User: The target is the HigA family addiction module antidote from Novispirillum itersonii.

Target sequence: MTDAIDLPPPAPEHPGTVLRMEYLDPMGLSGNALAMALRVPPPRISELLRGRRGVTADTALRLGRYFGTGPELWMALQAAYDLHQVAPAVKAGITAEVPSAFGDDKATRKAHAKAIRRRLAAFTDAL

Starting minibinder: SRAEFEAQKQRMRKGLEKLVERYQPQIEKALEEGDLEEAERLLTLFEYRGKIRIENFRRFLEENQ

Predicted starting complex, target first:
């Protein structure tokens, strides 16, 4: 029995959660076995699965090679997680103090919202 | 067995449906609140996680042909 099995799960959007839920659990693959396959020290994987370590480019390349996903998936999951970790008050402060170089008017924001809705509908339909 | 194949296929289809149920309302809420950055972040996550599950489903179907 490995220590990785007994660790609390990371926050839902963390790359470690995706790795555990979508790959390791369905495959019956332990964190230690994955670390051996990736040729990295076991703590790199166990801390990733705990949500205590982020995905670096090196780890993304190894995961991308092993699972056949490419590295961009893992880097994108990490980027989305990092943005989520920024507290709402901090994000609001940045918006208040940093100007928009190309405009943040109502029409621009409306067009952006519409584009997001189109992408959401298209992807949902493709599922 | 055939029953096991159909049961797993249905679980994977339900997994895709649950992903939609998880992300779509959160994205709509972010849009209603004008939080376009959060809507974009959530949509990106939804797209990548959805692609993972679609690929895993495709692989399952191929392995059982």
């Amino acid at each position: 029995m490995t220590d990785a099995i007994d660790l609390p799960p990371p926050a839902p959007e963390h790359p470690g959660t995706v790795l555990r839920m979508e790959y390791l659990d369905p495959m019956g693959l332990s964190g230690n076995a994955l670390a051996m396959a990736l040729r990295v020290p076991p703590p790199r994987i166990s801390e990733l699965l705990r949500g205590r370590r982020g995905v670096t480019a090196d780890t993304a390349l190894r995961l991308g090679r092993y699972f056949g996903t490419g590295p961009e998936l893992w880097m994108a999951l990490q980027a989305a997680y990092d943005l989520h970790q920024v507290a709402p008050a901090v994000k609001a402060g940045i918006t208040a103090e940093v100007p928009s170089a190309f405009g943040d008017d109502k029409a621009t924001r409306k067009a952006h919202a519409k584009a997001i809705r189109r992408r959401l509908a298209a992807f949902t339909d493709a599922l | 067995s055939r029953a096991e194949f159909e049961a797993q296929k249905q679980r994977m289809r339900k997994g895709l449906e649950k992903l939609v149920e998880r992300y779509q309302p959160q994205i709509e809420k972010a849009l209603e609140e004008g939080d376009l950055e959060e809507a974009e972040r959530l949509l990106t996550l939804f797209e990548y996680r959805g692609k993972i599950r679609i690929e895993n489903f495709r692989r399952f179907l191929e392995e059982n042909q």

Every structure and binding outcome here is computed rather than measured.

The first swap is Arg53→Tyr, in the binder's second helix, where arginine forms a salt bridge with target Glu22. How would you characterise the predicted outcome?

Advisor: Greatly impaired binding. Tyr53 finds no stable partner, and binder Arg41 loses its hydrogen bonds to target Ala80 and His84. Removing the positive charge beside target Glu22 probably contributes.

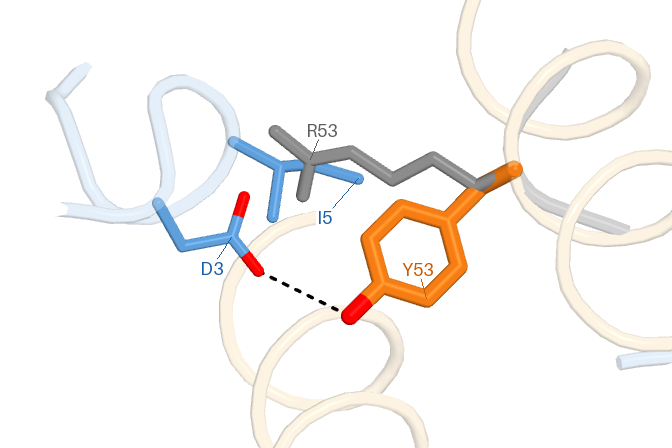
Arg53→Tyr near target Asp3 and Ile5, with the old side chain overlaid in gray, the new in orange and target residues in blue. Throughout, dashed lines are the polar contacts of just the one model drawn; the text goes by what most predictions agree on, which may be fewer bonds.

User: Next come Ala39→Val, Arg41→Met, Glu47→Gln and Ile54→Phe. The originals touch, respectively, target Ile116; Ala80, Leu83 and His84; Arg119 and Phe123; and Leu127. Is the prediction beneficial, detrimental or neutral?

Advisor: Strongly detrimental. No reliable bound arrangement emerges. Glutamine cannot keep the salt bridge to target Arg119, but no single swap can be blamed.

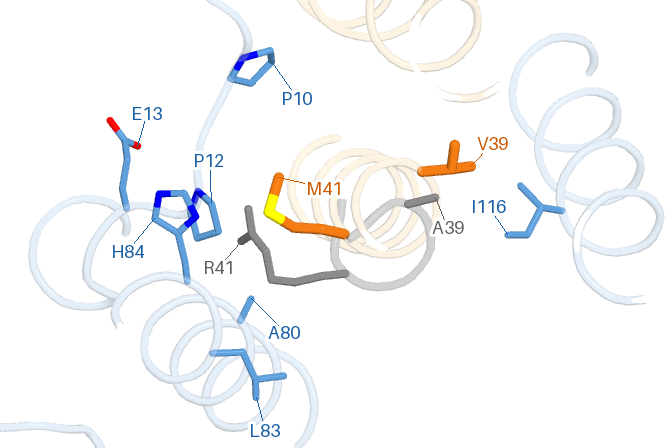
Arg41→Met and Ala39→Val with target Ala80, Leu83, His84 and Ile116.

User: Consider Glu40→Val, Leu43→Glu, Ile52→Asp and Asn56→Tyr. Glu40 bonds with target His112 and Arg119, Leu43 rests on Ile116, Arg119 and Leu120, Ile52 on Glu22, Tyr23 and Leu73, and Asn56 hydrogen-bonds to Glu22's backbone. Is this predicted to strengthen or weaken binding?

Advisor: Predicted to weaken it greatly, leaving the binder's placement uncertain. Putting acids into largely nonpolar sites is a plausible cause.

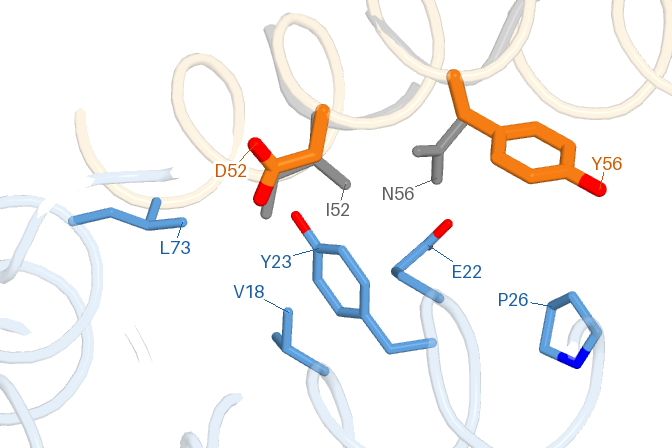
Ile52→Asp and Asn56→Tyr, laid onto the earlier pose, with target Glu22, Tyr23 and Leu73.

User: Binder Phe46 lies against target Leu120, Phe123 and Leu127. Rate Phe46→Glu: helps, hurts or neutral?

Advisor: It hurts predicted binding badly. Glu46 retains only target Phe123, and binder Lys51 and Ile54 lose their hold nearby. This hydrophobic patch likely repays little of the cost of stripping water from a carboxylate.

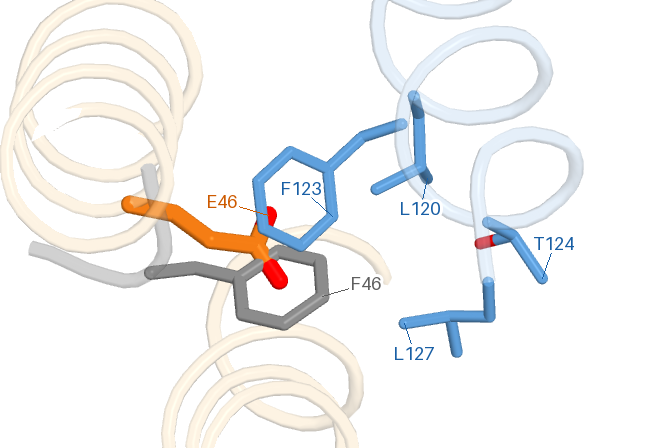
Phe46→Glu with target Leu120, Phe123, Thr124 and Leu127.

User: Leu31, in the binder's first helix, covers target Ala113, Ile116 and Arg117. What is your verdict on Leu31→Asp?

Advisor: Unfavourable; predicted binding goes down. Asp31 forms a salt bridge with target Arg117 but leaves Ala113 and Ile116. The ion pair apparently cannot replace that nonpolar packing.

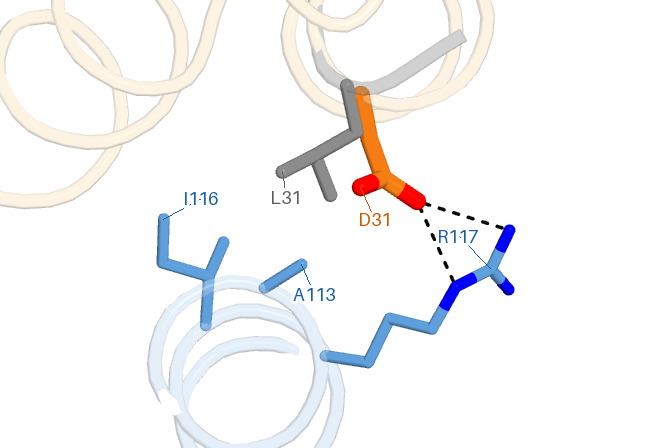
Leu31→Asp with target Ala113, Ile116 and Arg117.

User: How would you characterise Leu31→Asn, Ala39→Leu and Ile52→Ala together? Leu31 and Ala39 share target Ile116, while Ile52 meets Glu22, Tyr23 and Leu73.

Advisor: Predicted binding is greatly impaired, and the binder shifts. Asn31 moves to target Leu120, Leu39 touches Ile116 and Leu120, and Ala52 meets Thr69. Added bulk at 39 and lost packing at 31 and 52 could each contribute.

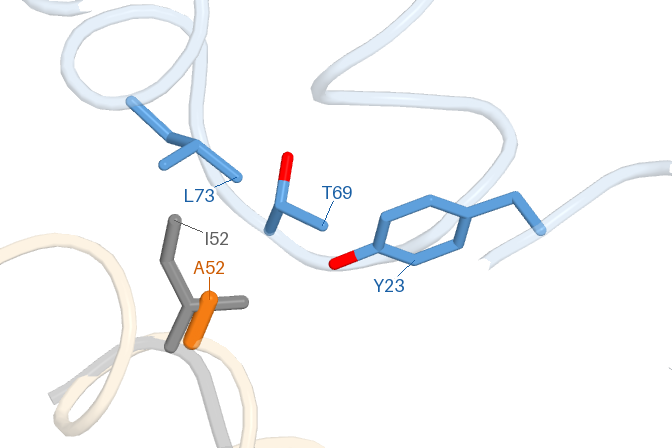
Ile52→Ala, with the old binder laid onto the new pose, near target Tyr23, Thr69 and Leu73.

User: Choose a label for Gly34→Phe, Glu38→Phe, Arg41→Phe and Leu43→Ile. Loop residue Gly34 hydrogen-bonds through its backbone to target Arg109, Glu38 grazes His84 and Lys91, Arg41 bonds to Ala80 and His84, and Leu43 contacts Ile116, Arg119 and Leu120.

Advisor: Strongly detrimental, as modelled. Ile43 keeps the same partners. Phe34 leans on target Arg109, Phe38 on Pro9 and His84, and Phe41 on Pro12, Ala80 and His84. The hydrogen bonds from 34 and 41 vanish, and the rings may crowd the interface.

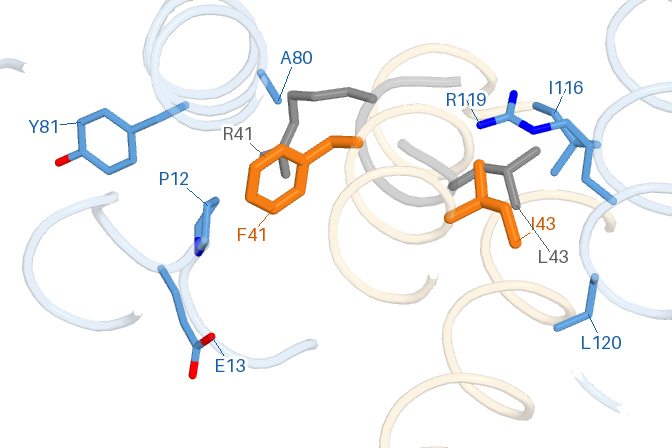
Arg41→Phe and Leu43→Ile with target Pro12, Ala80, Ile116, Arg119 and Leu120.

User: Is Glu38→Leu alone, at that glancing contact with target His84 and Lys91, predicted to strengthen or weaken binding?

Advisor: Predicted to strengthen it, making this the running best. Leu38 has no persistent partner. Binder Leu45 gains target Ala76 and binder Phe46 gains Thr124, while binder Arg41 loses its hydrogen bonds and approaches the similarly charged target Lys91. These mixed changes don't clearly explain the gain.

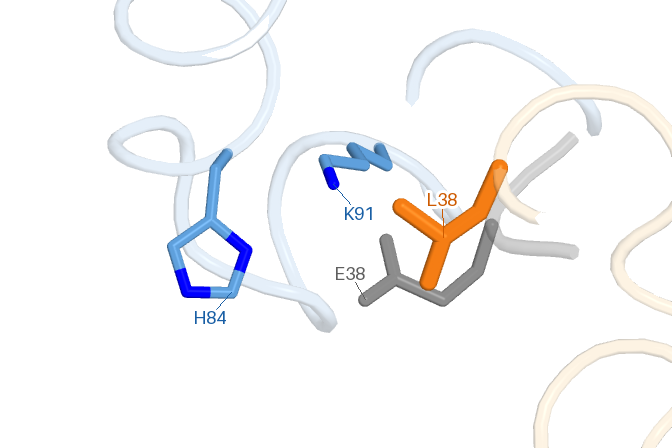
Glu38→Leu with target His84 and Lys91.

User: On that design, rate Leu31→His, Arg41→His, Leu45→Met and Phe46→Thr. Leu31 covers the target's Ile116 patch, Arg41 touches Ala80 and Leu83, Leu45 meets Ala76, Leu77 and Ala80, and Phe46 spans the Phe123 patch.

Advisor: The combination hurts predicted binding badly, with no dependable pose. Polar replacements at 31 and 46 are suspects, given the earlier single swaps.

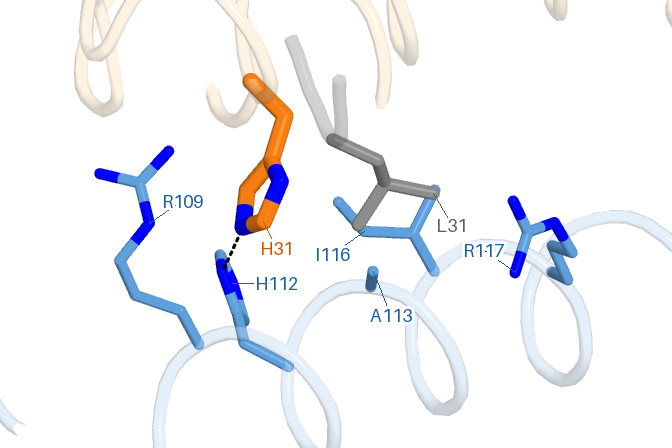
Leu31→His with target His112, Ala113, Ile116 and Arg117.

User: What is your verdict on Leu16→Ile, Leu31→Val, Ile54→Met and Glu55→Arg? Leu16 and Ile54 touch target Leu127, Leu31 covers Ala113, Ile116 and Arg117, and Glu55 has no regular partner.

Advisor: Favourable; predicted binding goes up, and all are carried into the running best. Ile16, Val31 and Met54 keep their partners, Arg55 hydrogen-bonds to target Gly68's backbone, and binder Leu36 gains target Ile116. Preserved packing plus a new bond may explain it, though no swap is isolated.

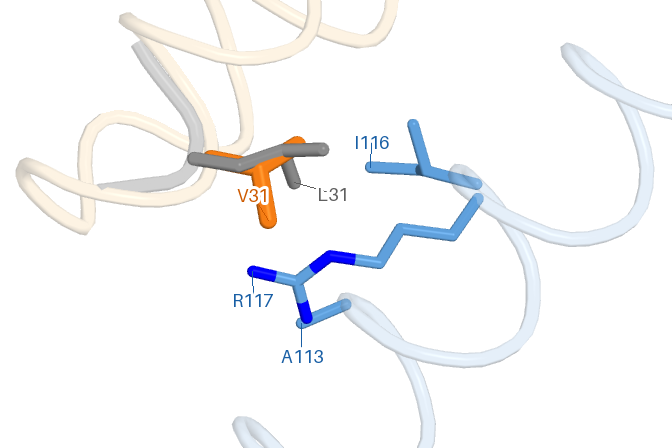
Leu31→Val with target Ala113, Ile116 and Arg117.

User: Characterise Glu32→Ser, Ala39→Val, Glu40→Arg and Leu45→Arg. The originals respectively brush target Arg117, touch Ile116, bond with His112 and Arg119, and rest on Ala76 and Leu77.

Advisor: Greatly impaired binding is predicted, without a trustworthy pose. Arg40 would face target Arg119 with the same charge, and Arg45 would bring charge to a nonpolar surface. Either could matter.

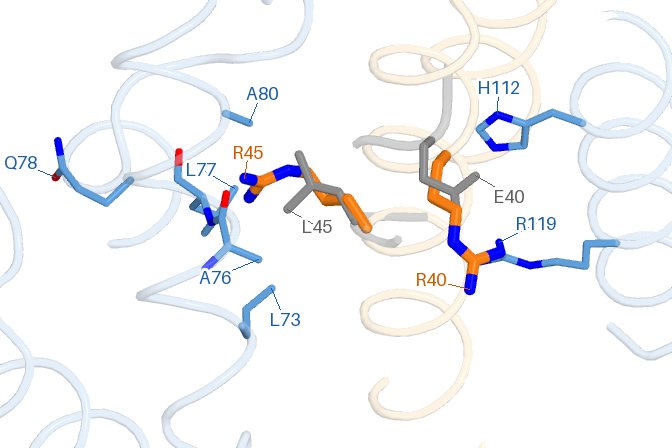
Leu45→Arg and Glu40→Arg, laid onto the earlier pose, with target Ala76, Leu77, His112 and Arg119.

User: Which label fits Gln24→Glu, Gln26→Met and Leu45→Ala? Gln24 touches target Leu120, Gln26 skims Ala11, and Leu45 sits on Ala76 and Leu77.

Advisor: Strongly detrimental in the prediction. Glu24 keeps target Leu120 and Met26 settles on Ala11, but Ala45 merely brushes Pro12. Binder Tyr48, Arg49 and Ile52 also lose contacts, suggesting that shrinking Leu45 loosens this stretch of helix.

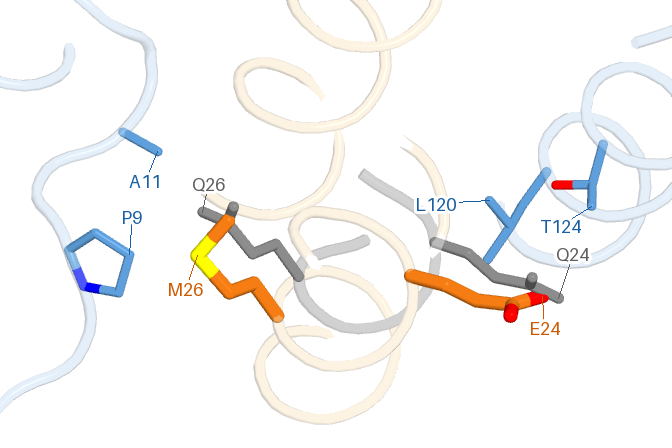
Gln26→Met and Gln24→Glu with target Pro9, Ala11, Leu120 and Thr124.

User: Phe60, late in the binder's second helix, makes no lasting target contact. Is Phe60→Leu predicted to strengthen or weaken binding?

Advisor: Neither; predicted binding stays about the same, and the swap is not kept. Leu60 also lies away from the target, which probably explains the indifference.

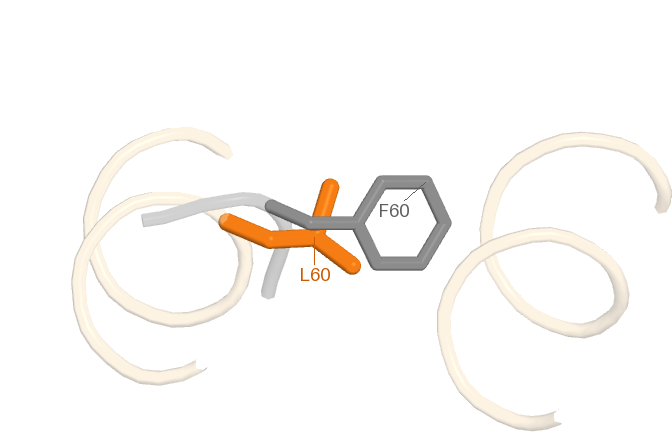
Phe60→Leu, with no target residue close enough to draw.

User: Rate Arg22→Lys, Arg41→Tyr, Glu47→Trp and Arg55→Pro. Binder Arg22 pairs with target Glu13 and touches Pro9, Arg41 meets Ala80 and Leu83, Glu47 pairs with Arg119 and touches Phe123, and Arg55 bonds to Gly68.

Advisor: They hurt predicted binding badly. Lys22 only grazes target Pro10, Tyr41 moves to Pro12 and His84, Trp47 keeps just Phe123, and Pro55 loses contact. The lost polar bonds may add up, and proline could distort the helix.

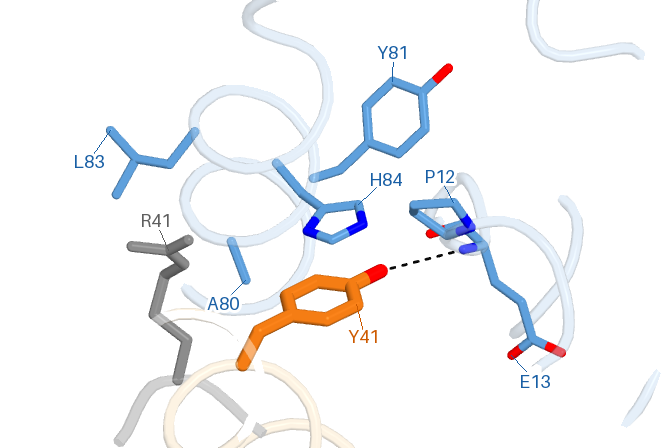
Arg41→Tyr with target Pro12, Ala80, Leu83 and His84.

User: And your verdict on Lys14→Asp, Arg41→Ala and Leu42→Thr? Lys14 has no steady partner, Arg41 rests on target Ala80 and Leu83 near Lys91, and Leu42 touches Pro12.

Advisor: Favourable; predicted binding goes up, giving a new running best. Asp14 stays clear of the target, Ala41 sits on target Ala80, and Thr42 grazes it. Binder Asp35 gains target Lys91, and binder Gln26 bonds to target Pro10. Less bulk and less charge repulsion may allow a closer fit, though the swaps share the credit.

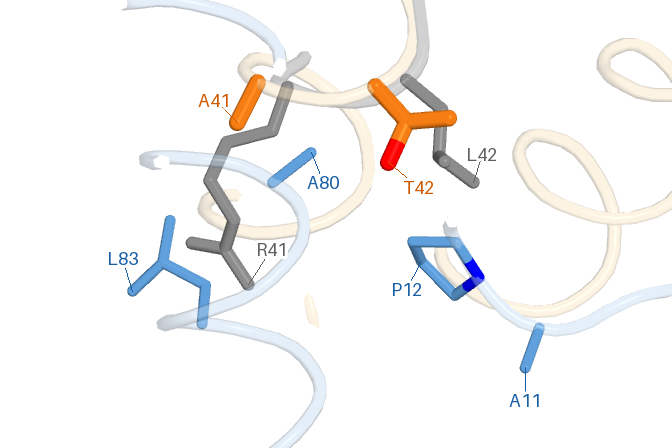
Arg41→Ala and Leu42→Thr with target Ala11, Pro12, Ala80 and Leu83.

User: Binder Arg22 still forms its salt bridge with target Glu13. How would you characterise Arg22→Asn?

Advisor: Predicted binding is essentially unchanged, so arginine stays. Asn22 just brushes target Pro10 and Glu13, and binder Gln26 loses its hydrogen bond. Both bonds seem dispensable, perhaps because water competes for them.

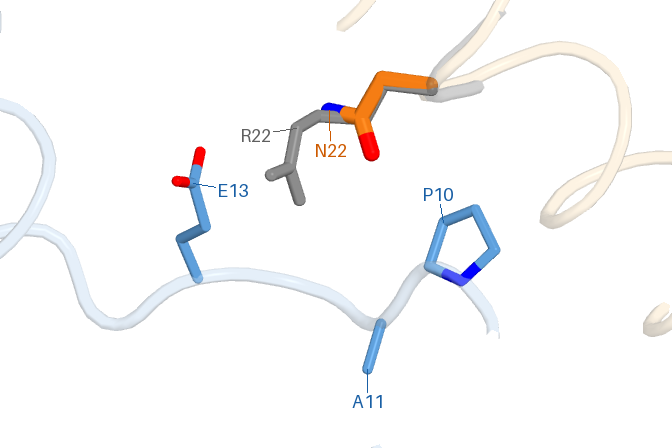
Arg22→Asn with target Pro10, Ala11 and Glu13.

User: Choose a label for Ile27→Leu, Ala39→Pro, Leu45→Tyr and Tyr48→Phe. The originals touch, respectively, target Leu120; Ile116; Ala76 and Leu77; and Glu72 and Ala76.

Advisor: Strongly detrimental in the prediction, with no convincing docked structure. Proline may disturb the second helix and Tyr45 may be too large, but their effects cannot be separated.

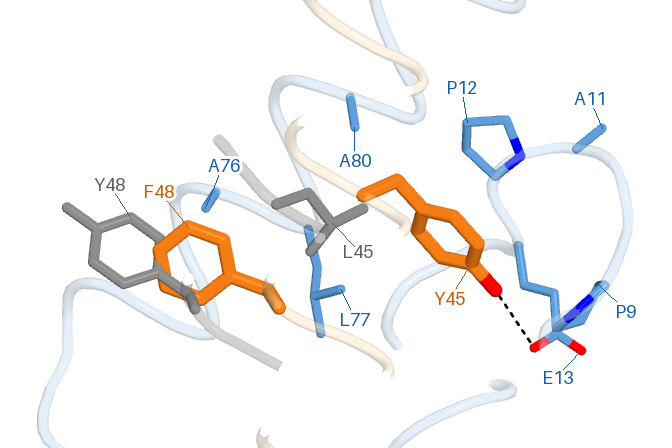
Leu45→Tyr and Tyr48→Phe with target Pro12, Ala76, Leu77 and Ala80.

User: Binder Gln26 rests on target Pro10 and hydrogen-bonds to its backbone. Is Gln26→Leu predicted to strengthen or weaken binding?

Advisor: Neither; predicted binding holds about level, and the swap is not kept. Leu26 leans on target Ala11 instead, so this loop appears to accept either polar or nonpolar contact.

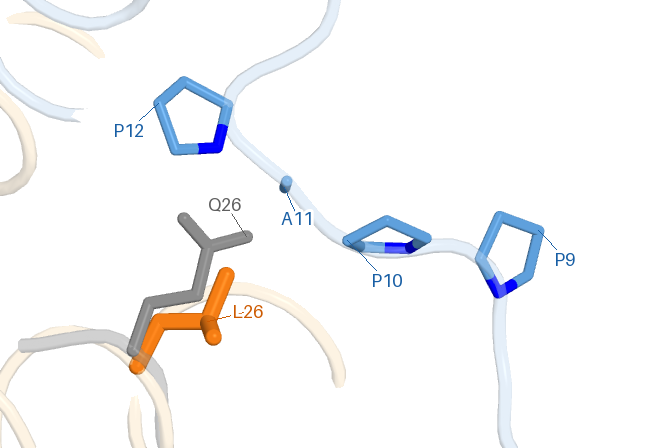
Gln26→Leu with target Pro9, Pro10, Ala11 and Pro12.

User: Which design is best overall, and what does this target want?

Advisor: The best carries Lys14→Asp, Leu16→Ile, Leu31→Val, Glu38→Leu, Arg41→Ala, Leu42→Thr, Ile54→Met and Glu55→Arg. It is predicted to bind far better than the start, with a confidently modelled interface.

Final sequence: SRAEFEAQKQRMRDGIEKLVERYQPQIEKAVEEGDLELAEATLTLFEYRGKIRMRNFRRFLEENQ

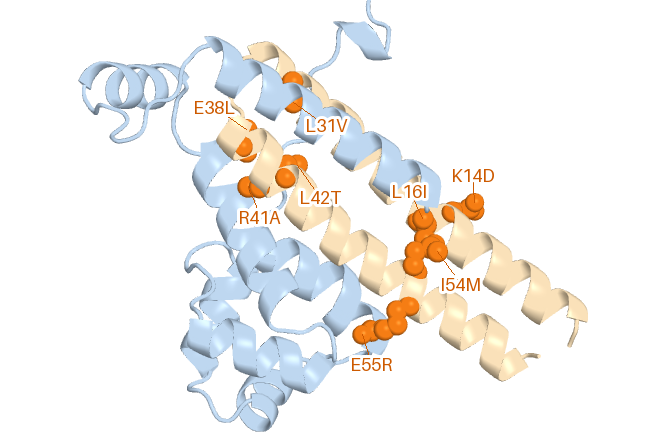
The final complex, with the target pale blue, the binder pale orange and side chains differing from the start as orange spheres.

The predictions favour nonpolar cover along the target helix bearing Ile116, Leu120 and Phe123. Single swaps support an aliphatic residue at binder position 31 and a large hydrophobe at 46, with binder Leu36, Ala39 and Leu43 completing that surface. On the neighbouring face, binder Leu45 covers target Ala76 and Leu77, and Leu38 ends up against target Leu83 and His84. Small residues at binder 41 and 42 appear to suit target Ala80.

The predictions also favour keeping binder Arg53 opposite target Glu22. Grouped swaps give weaker support to binder Glu40 and Glu47 around target Arg119, and to binder Arg55 at target Gly68. Binder positions 22, 26 and 60 tolerate the single swaps tried.

Above all, the predictions argue against acids on the hydrophobic patches. Less certainly, they disfavour rings at binder 41, enlarging Ala39, replacing Leu45 and putting proline in the second helix.